The target was a cold-shock protein from Pseudomonadota.

Target sequence: MTGTGTTKWYNMHKGIGFITHDGSKEDVIVRLATLHAAGLAQLAEGQRLEFEARMGSQGLEAIMVRPI

Starting antibody Fv, with heavy (HC) and light (LC) chains each numbered sequentially: VH: QVQLVQSGAEVKKPGASVKVSCKGSGYGFKLPEAHWVRQAPGQRLEWIGEILSFVRYTKYNQKFKGRVTLTVDISASTAYMELSSLRSEDTAVYYCAREKDGKSDYLDIWGQGTLVTVSS VL: DVVMTQSPLSLPVTPGEPASISCRSSQSLVDSYGNIVLNWYLQKPGQSPQLLIYGASNRASGVPDRFSGSGSGTDFTLKISRVEAEDVGVYYCMQSKFNRLTFGQGTKVEIK

In silico complex, binder last:
Amino acid sequence: MTGTGTTKWYNMHKGIGFITHDGSKEDVIVRLATLHAAGLAQLAEGQRLEFEARMGSQGLEAIMVRPI
Amino acid sequence: QVQLVQSGAEVKKPGASVKVSCKGSGYGFKLPEAHWVRQAPGQRLEWIGEILSFVRYTKYNQKFKGRVTLTVDISASTAYMELSSLRSEDTAVYYCAREKDGKSDYLDIWGQGTLVTVSS
Amino acid sequence: DVVMTQSPLSLPVTPGEPASISCRSSQSLVDSYGNIVLNWYLQKPGQSPQLLIYGASNRASGVPDRFSGSGSGTDFTLKISRVEAEDVGVYYCMQSKFNRLTFGQGTKVEIK
Repeated sequence: MTGTGTTKWYNMHKGIGFITHDGSKEDVIVRLATLHAAGLAQLAEGQRLEFEARMGSQGLEAIMVRPI
Repeated sequence: QVQLVQSGAEVKKPGASVKVSCKGSGYGFKLPEAHWVRQAPGQRLEWIGEILSFVRYTKYNQKFKGRVTLTVDISASTAYMELSSLRSEDTAVYYCAREKDGKSDYLDIWGQGTLVTVSS
Repeated sequence: DVVMTQSPLSLPVTPGEPASISCRSSQSLVDSYGNIVLNWYLQKPGQSPQLLIYGASNRASGVPDRFSGSGSGTDFTLKISRVEAEDVGVYYCMQSKFNRLTFGQGTKVEIK
């Protein structure tokens, strides 16, 4: 799944957060490792991202992100 | 009325395990993240760990390394803490607590506590 | 580990008078967003802890306005403007910045 969305929240102390997908309004899990691969250390609430996601055992998870 | 209700007091022998449950209730209640904290007699509050409900995220206090396991049953709105290889110094009241939301890092609702007594 | 140090450890008070509790951290509790990740809890006799103050200065829902928090960096203060009998118990500060929560020793507030 490829799409755009808005950061719902990111907890920099835990290294985990959520992106709300624009179209479906589903929440997509984002982890610190994925942010680091994109050159990011954290996300701000409301930050806009393009992302690729895969369905995992815990729901949709971002495997790639890019600021937009 | 939102609340966390814990399982009852336990008496265990050294070397045994204990599993404490923490059930959230109330209209519209969600348990997005649970923390576990204990208080030995006369001691300060001590953080044990945390678990998020919908992801594979757990974090443990290294003091308990290898002895604690946190799990969540999302459908039952219930968090569990299992502590193994019990010692007398594990005698404490064990609390669960909810983090209000994942970004805020504070514990807004606490369970009533579960006394675990470890004696030979 | 971030060490949280409270003073005093025991605080006998006269009802109607103010009380002040200090909490110091071994490292700054200001995160890269500028948020202060310092919280205060009250544990009344025989009860579980309850949240009083979050983010150093924000009162939790239902907490009377006689409670106030202040401070930044490493030095924090909880004040009770006029102590009431139901305010007795042990007060704890807690930090949540460093991927592990740590509590102060507690300050026992009693009516004298």

All structures and effects came from comparing computer predictions of the interface, and none was measured.

HC L52G + HC D105Y + LC S32R + LC N99S, applied to the starting antibody, yielded a looser predicted binder. Originally, HC Leu52 lay against target Ile16, HC Asp105 hydrogen-bonded to target Asn11 and His13, and LC Ser32 met target Met12 and Gln42, while LC Asn99 hardly reached the target. The variant could not be placed reliably, leaving the cause unclear. The starting antibody remained the working design.

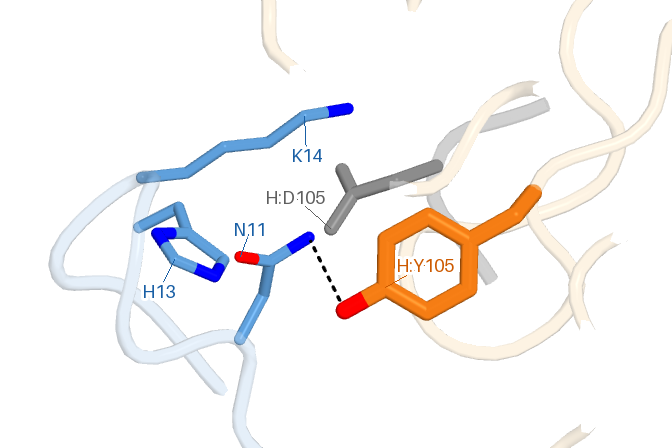
HC D105Y near target Asn11, His13 and Lys14, with the old side chain gray, the new one orange and target residues blue. Each close-up shows one of several predicted models, with close polar atoms joined by dashes; only those that persist from model to model count as bonds in the text.

With HC V55A present, the modelled hold on the target stayed about the same. Alanine still touched target Ile16 and Ile29, and its backbone hydrogen bond moved from target Gln58 to Arg31. Valine's extra methyl groups seemed dispensable, but the mutation was not kept.

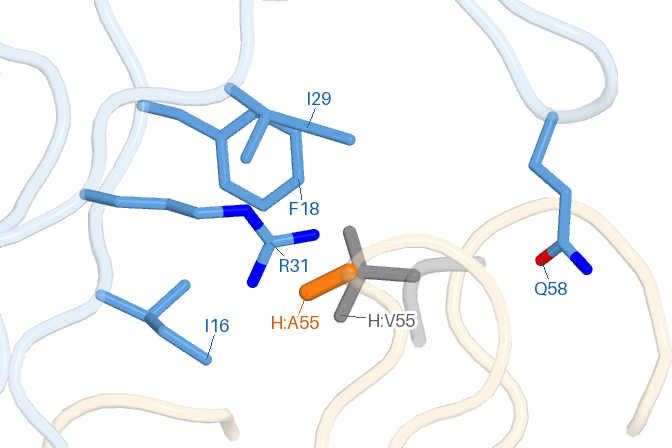
HC V55A with target Ile16, Phe18, Ile29, Arg31 and Gln58.

The takeaway for HC D105L + LC S32I + LC N99Y was that predicted binding deteriorated. Leucine and isoleucine side chains cannot form the hydrogen bonds that HC Asp105 made to target Asn11 and His13, or LC Ser32 to target Gln42. That may have been the cost, though no dependable structure emerged to show it. The set was dropped.

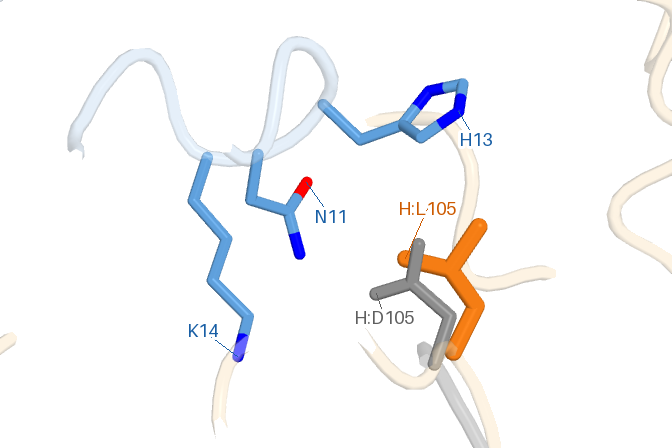
HC D105L beside target Asn11, His13 and Lys14.

With LC D31T, the antibody was predicted to bind less tightly, so aspartate stayed. It had rested against target Met12 and His13, whereas the threonine variant had no clear placement. This single mutation suggested that the site preferred aspartate's charge or shape to a neutral, beta-branched side chain.

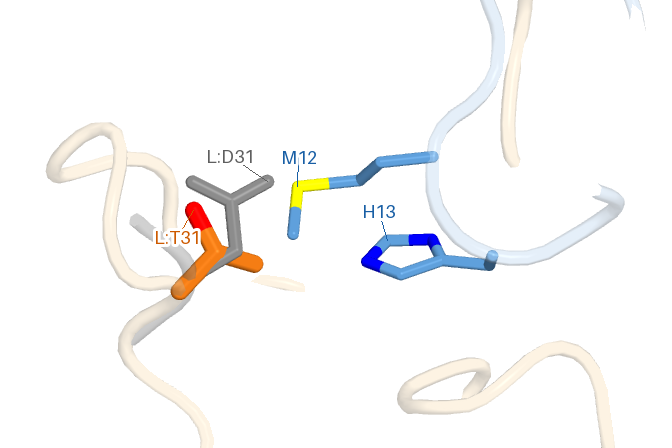
LC D31T laid onto the earlier pose, by target Met12 and His13.

Swapping in HC S53G + HC Y57F + HC D105I + LC Y33F left a weaker predicted binder, which was discarded. HC Ser53 had only grazed target Gln58, and HC Tyr57 had leaned on target Lys14. The mutations removed the groups through which HC Asp105 bonded to target Asn11 and His13, and LC Tyr33 to the backbone of target Leu43. The new arrangement was too uncertain to show which loss mattered.

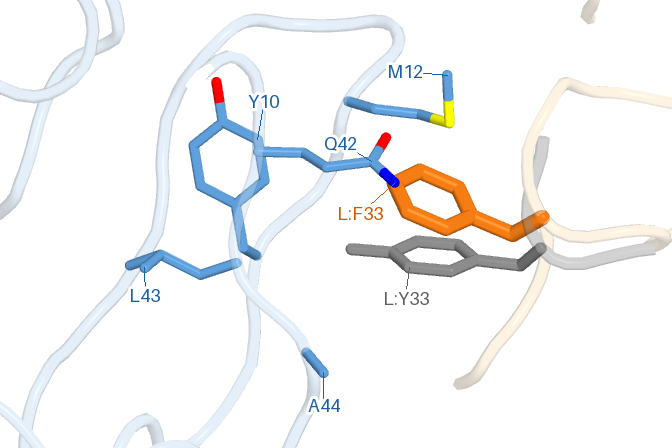
LC Y33F laid onto the earlier pose, near target Met12, Gln42 and Leu43.

As a result of HC F54K + HC V55A + HC E99D + HC D105N, computed affinity was neither clearly gained nor lost. The shorter HC Asp99 gave up glutamate's salt bridge to target Lys14, while HC Asn105 bonded to that lysine instead of target Asn11 and His13. HC Ala55 made a backbone hydrogen bond to target Arg31, and HC Lys54 stayed peripheral. Gains may have offset losses, and the working design stood.

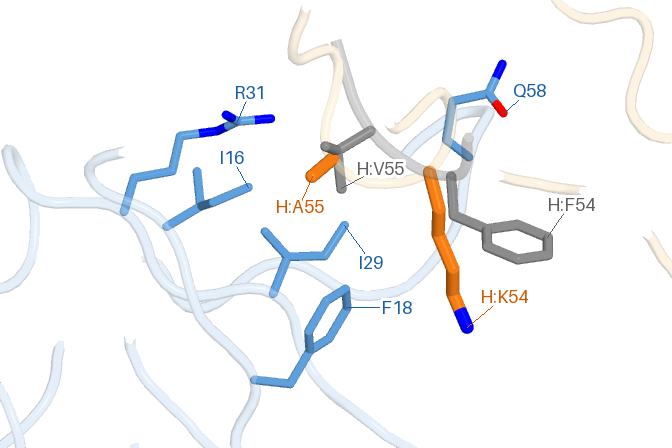
HC V55A + HC F54K with target Ile16, Phe18, Ile29, Arg31 and Gln58.

LC Y33N yielded a tighter predicted binder and entered the working design. Tyrosine had covered target Met12 and Gln42 and bonded to the backbone of target Leu43; asparagine instead hydrogen-bonded to target Gln42. Two amides can pair well because each both donates and accepts hydrogen bonds. Shifts elsewhere may also have helped, as HC Leu52 reached target Phe18 and HC Tyr57 moved from target Lys14 to Ile16.

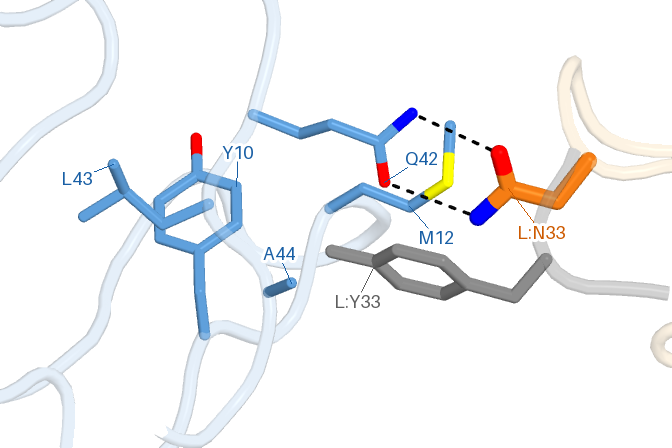
LC Y33N near target Tyr10, Met12, Gln42 and Leu43.

Once HC E33F + HC F54K + HC V55A + HC D105N were present, the modelled hold tightened, and all were carried forward. HC Phe33 traded a salt bridge with target Lys14 for packing against that lysine and target Trp9, a natural partner for an aromatic ring. HC Lys54 gained a salt bridge to target Asp27. HC Ala55 kept target Ile29 but lost Phe18, and HC Asn105 kept only the bond to target Asn11. Those three mutations had appeared in a neutral set, which hinted at HC E33F, but the differing backgrounds prevented assigning credit.

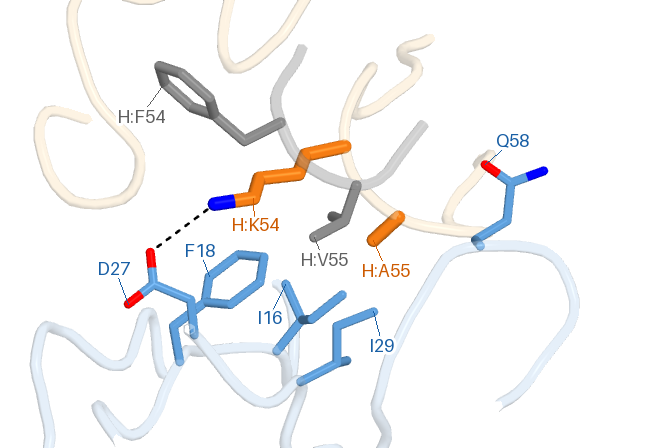
HC V55A + HC F54K with target Phe18, Asp27 and Ile29.

For HC G102P, the takeaway was that predicted binding held steady. Proline preserved glycine's backbone hydrogen bond to target Asn11 and set its ring against target Trp9. Neighbouring HC Lys103 reached target Tyr10 but lost its salt bridge to target Glu45, perhaps cancelling the benefit. The working design was unchanged.

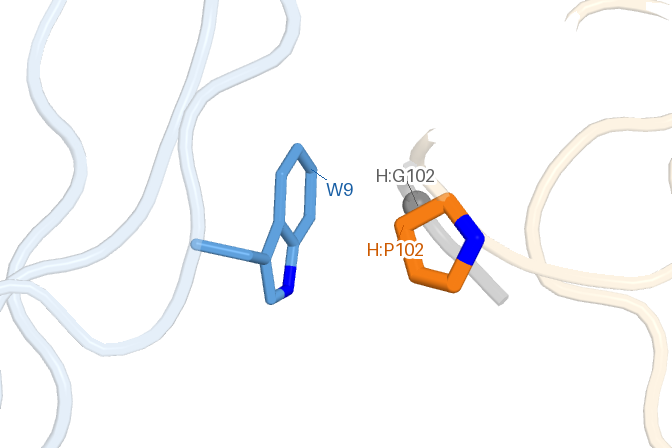
HC G102P beside target Trp9.

With HC Y57R + HC N105I + LC D31T + LC N33W, the antibody appeared in the prediction to bind far less tightly, and the set was rejected. It replaced the HC Tyr57 ring on target Lys14 and Ile16, and the asparagines bonded to target Asn11 and Gln42. No trustworthy complex emerged. LC D31T had been unfavourable alone, but its share of this larger loss was unknown.

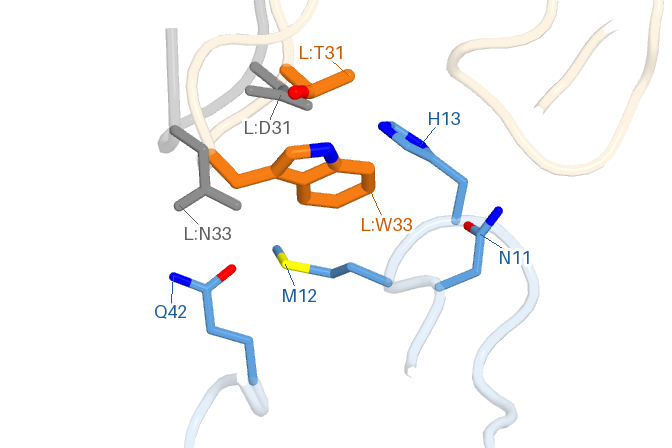
LC N33W + LC D31T with target Asn11, Met12, His13 and Gln42.

Swapping in LC K97M left a binder predicted to be about equally good, and lysine was retained. Methionine still lay against target His13, although the backbone hydrogen bond to it disappeared. A long, flexible side chain seemed sufficient without the positive charge.

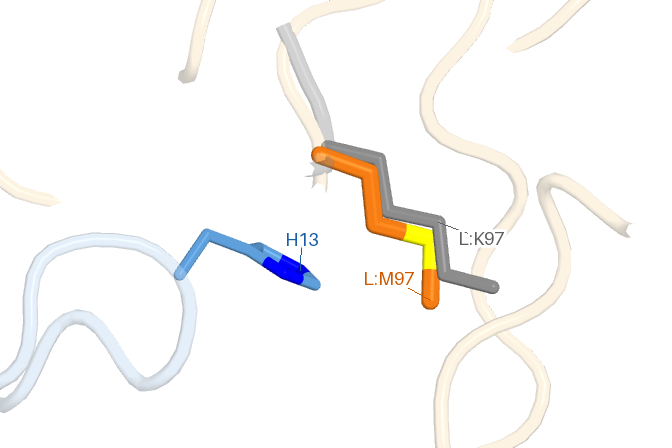
LC K97M beside target His13.

As a result of LC V37L, predicted affinity was gained, and leucine joined the working design. Both residues contacted target His13, but leucine's longer reach may have fitted the ring better. Elsewhere, HC Arg56 acquired a hydrogen bond to target Ser57, so the benefit was not necessarily all local.

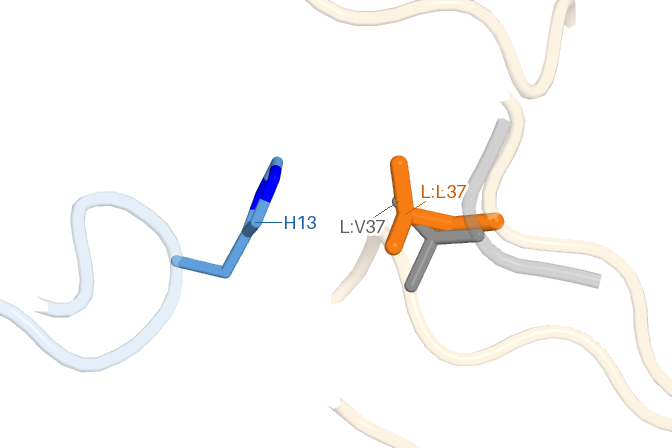
LC V37L beside target His13.

Applying HC P32N + HC A55V + HC R56G + HC G102P yielded a binder computed to be roughly equivalent to the working design, and it was set aside. HC Val55 spread across target Ile16, Phe18 and Ile29, and HC Pro102 met target Trp9. Against those gains, HC Gly56 surrendered arginine's bonds to target Arg31 and Ser57, and HC Leu52 left target Ile16 and Phe18. HC position 32 made no lasting contact either way.

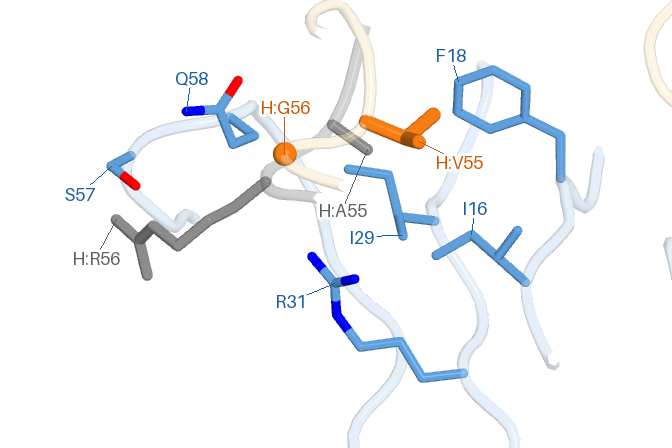
HC A55V + HC R56G with target Ile16, Phe18, Ile29, Arg31, Ser57 and Gln58.

With HC R56G + HC G102P + HC D108Y in place, the predicted hold tightened, making this the working design. HC Pro102 and HC Leu52 settled against target Trp9, HC Phe33 reached target Ile16, and HC Ala55 reached target Phe18. This nonpolar packing may have outweighed the loss of arginine's hydrogen bonds and of the salt bridge from HC Lys103 to target Glu45. HC position 108 never steadily engaged the target, so the contacts did not explain any contribution from it.

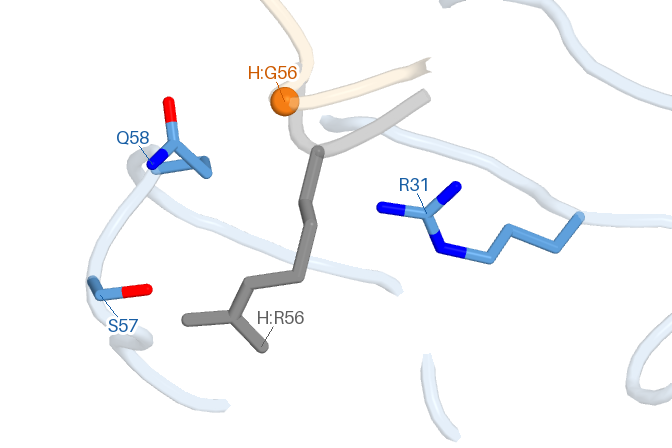
HC R56G near target Arg31, Ser57 and Gln58.

The takeaway for HC L31G was that computed binding held steady. Neither leucine nor glycine made a persistent contact with the target, consistent with a position outside the interface. Leucine stayed.

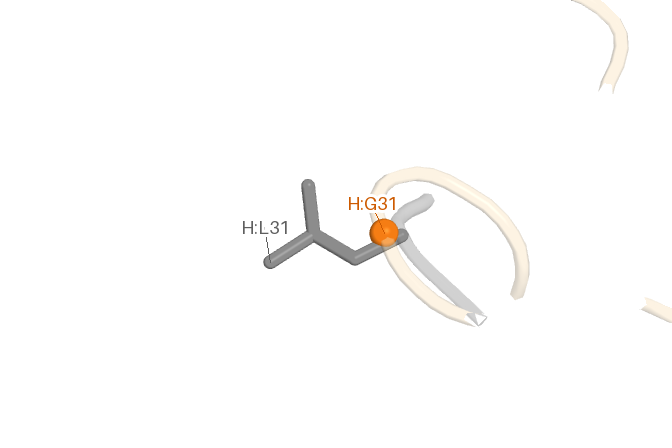
HC L31G, with no target residue close enough to be drawn.

With LC K97M on this newer background, the antibody was predicted to bind about as tightly as before. Methionine now kept the backbone hydrogen bond to target His13 and added packing against it. Charge again seemed unimportant here, and the mutation was not adopted.

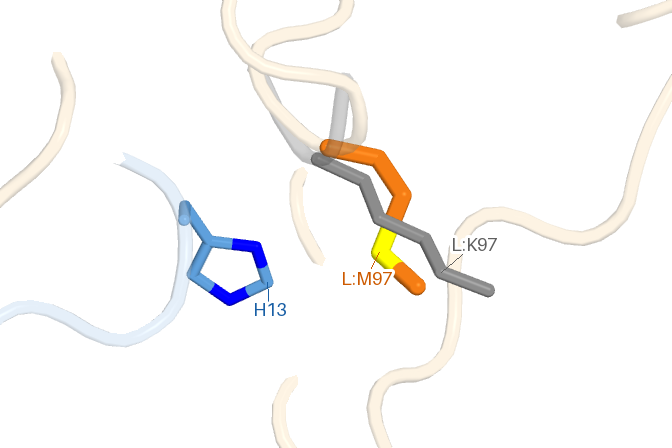
LC K97M with target His13.

Swapping in HC G56D left a comparable predicted binder, so glycine remained. Where glycine had merely brushed target Gln58, aspartate pressed against it and bonded to target Ser57 and, through its backbone, Arg31. HC Glu50 meanwhile lost packing against target Lys14. The added hydrogen bonds may have done little more than replace bonds to water.

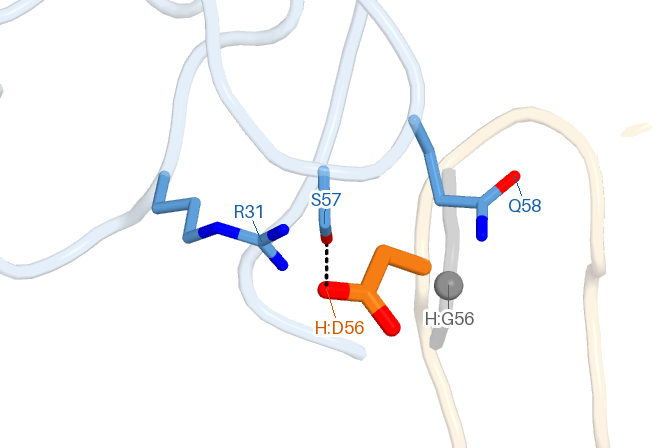
HC G56D near target Arg31, Ser57 and Gln58.

As a result of HC N105Y + LC S32Y + LC K97R, much predicted affinity was lost, and the set was discarded. HC Tyr105 still touched target His13 but lacked the bond to target Asn11. LC Tyr32 exchanged the bond to target Gln42 for contact with target Met12, which LC Asp31 no longer reached. LC Arg97 preserved the backbone bond to target His13. Bulky rings at two small polar sites were a plausible cause, though neither was tested alone.

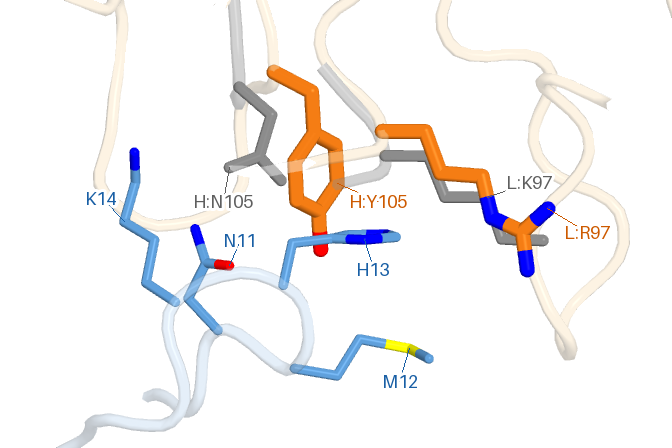
HC N105Y + LC K97R with target Asn11, Met12, His13 and Lys14.

The best design overall carried E33F + F54K + V55A + R56G + G102P + D105N + D108Y on HC and Y33N + V37L on LC. It was predicted to bind far better than the starting antibody, with a confidently modelled interface.

Final sequence: VH: QVQLVQSGAEVKKPGASVKVSCKGSGYGFKLPFAHWVRQAPGQRLEWIGEILSKAGYTKYNQKFKGRVTLTVDISASTAYMELSSLRSEDTAVYYCAREKDPKSNYLYIWGQGTLVTVSS VL: DVVMTQSPLSLPVTPGEPASISCRSSQSLVDSNGNILLNWYLQKPGQSPQLLIYGASNRASGVPDRFSGSGSGTDFTLKISRVEAEDVGVYYCMQSKFNRLTFGQGTKVEIK

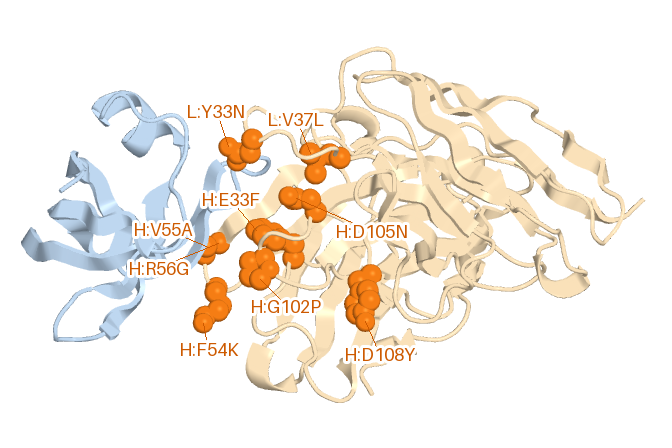
The final complex, with the target pale blue, the binder pale orange and side chains that differ from the start as orange spheres.

The predictions favoured nonpolar and aromatic side chains over the target's strand residues Trp9, Ile16 and Phe18, supplied by HC Phe33, Leu52, Ala55, Tyr57 and Pro102. Beside that patch, acidic HC Glu50 and Glu99 paired with target Lys14. Because the HC mutations were adopted in groups, the evidence supported the combination more than any one member.

Around target Asn11, Met12, His13 and Gln42, the predictions favoured compact polar residues: HC Asn105 and LC Asp31, Ser32 and Asn33. Aliphatic LC Leu37 completed this patch against target His13. LC Y33N and LC V37L were the only gains isolated by single mutations, while HC positions 31, 55 and 56 and LC position 97 tolerated the individual substitutions tried.

The predictions argued against threonine at LC position 31 and, less directly, against large hydrophobic residues at HC position 105 or bulky ones at LC position 32. Every design with a large hydrophobic residue at HC position 105 also altered the LC loop at positions 31 to 33, so those effects could not be separated.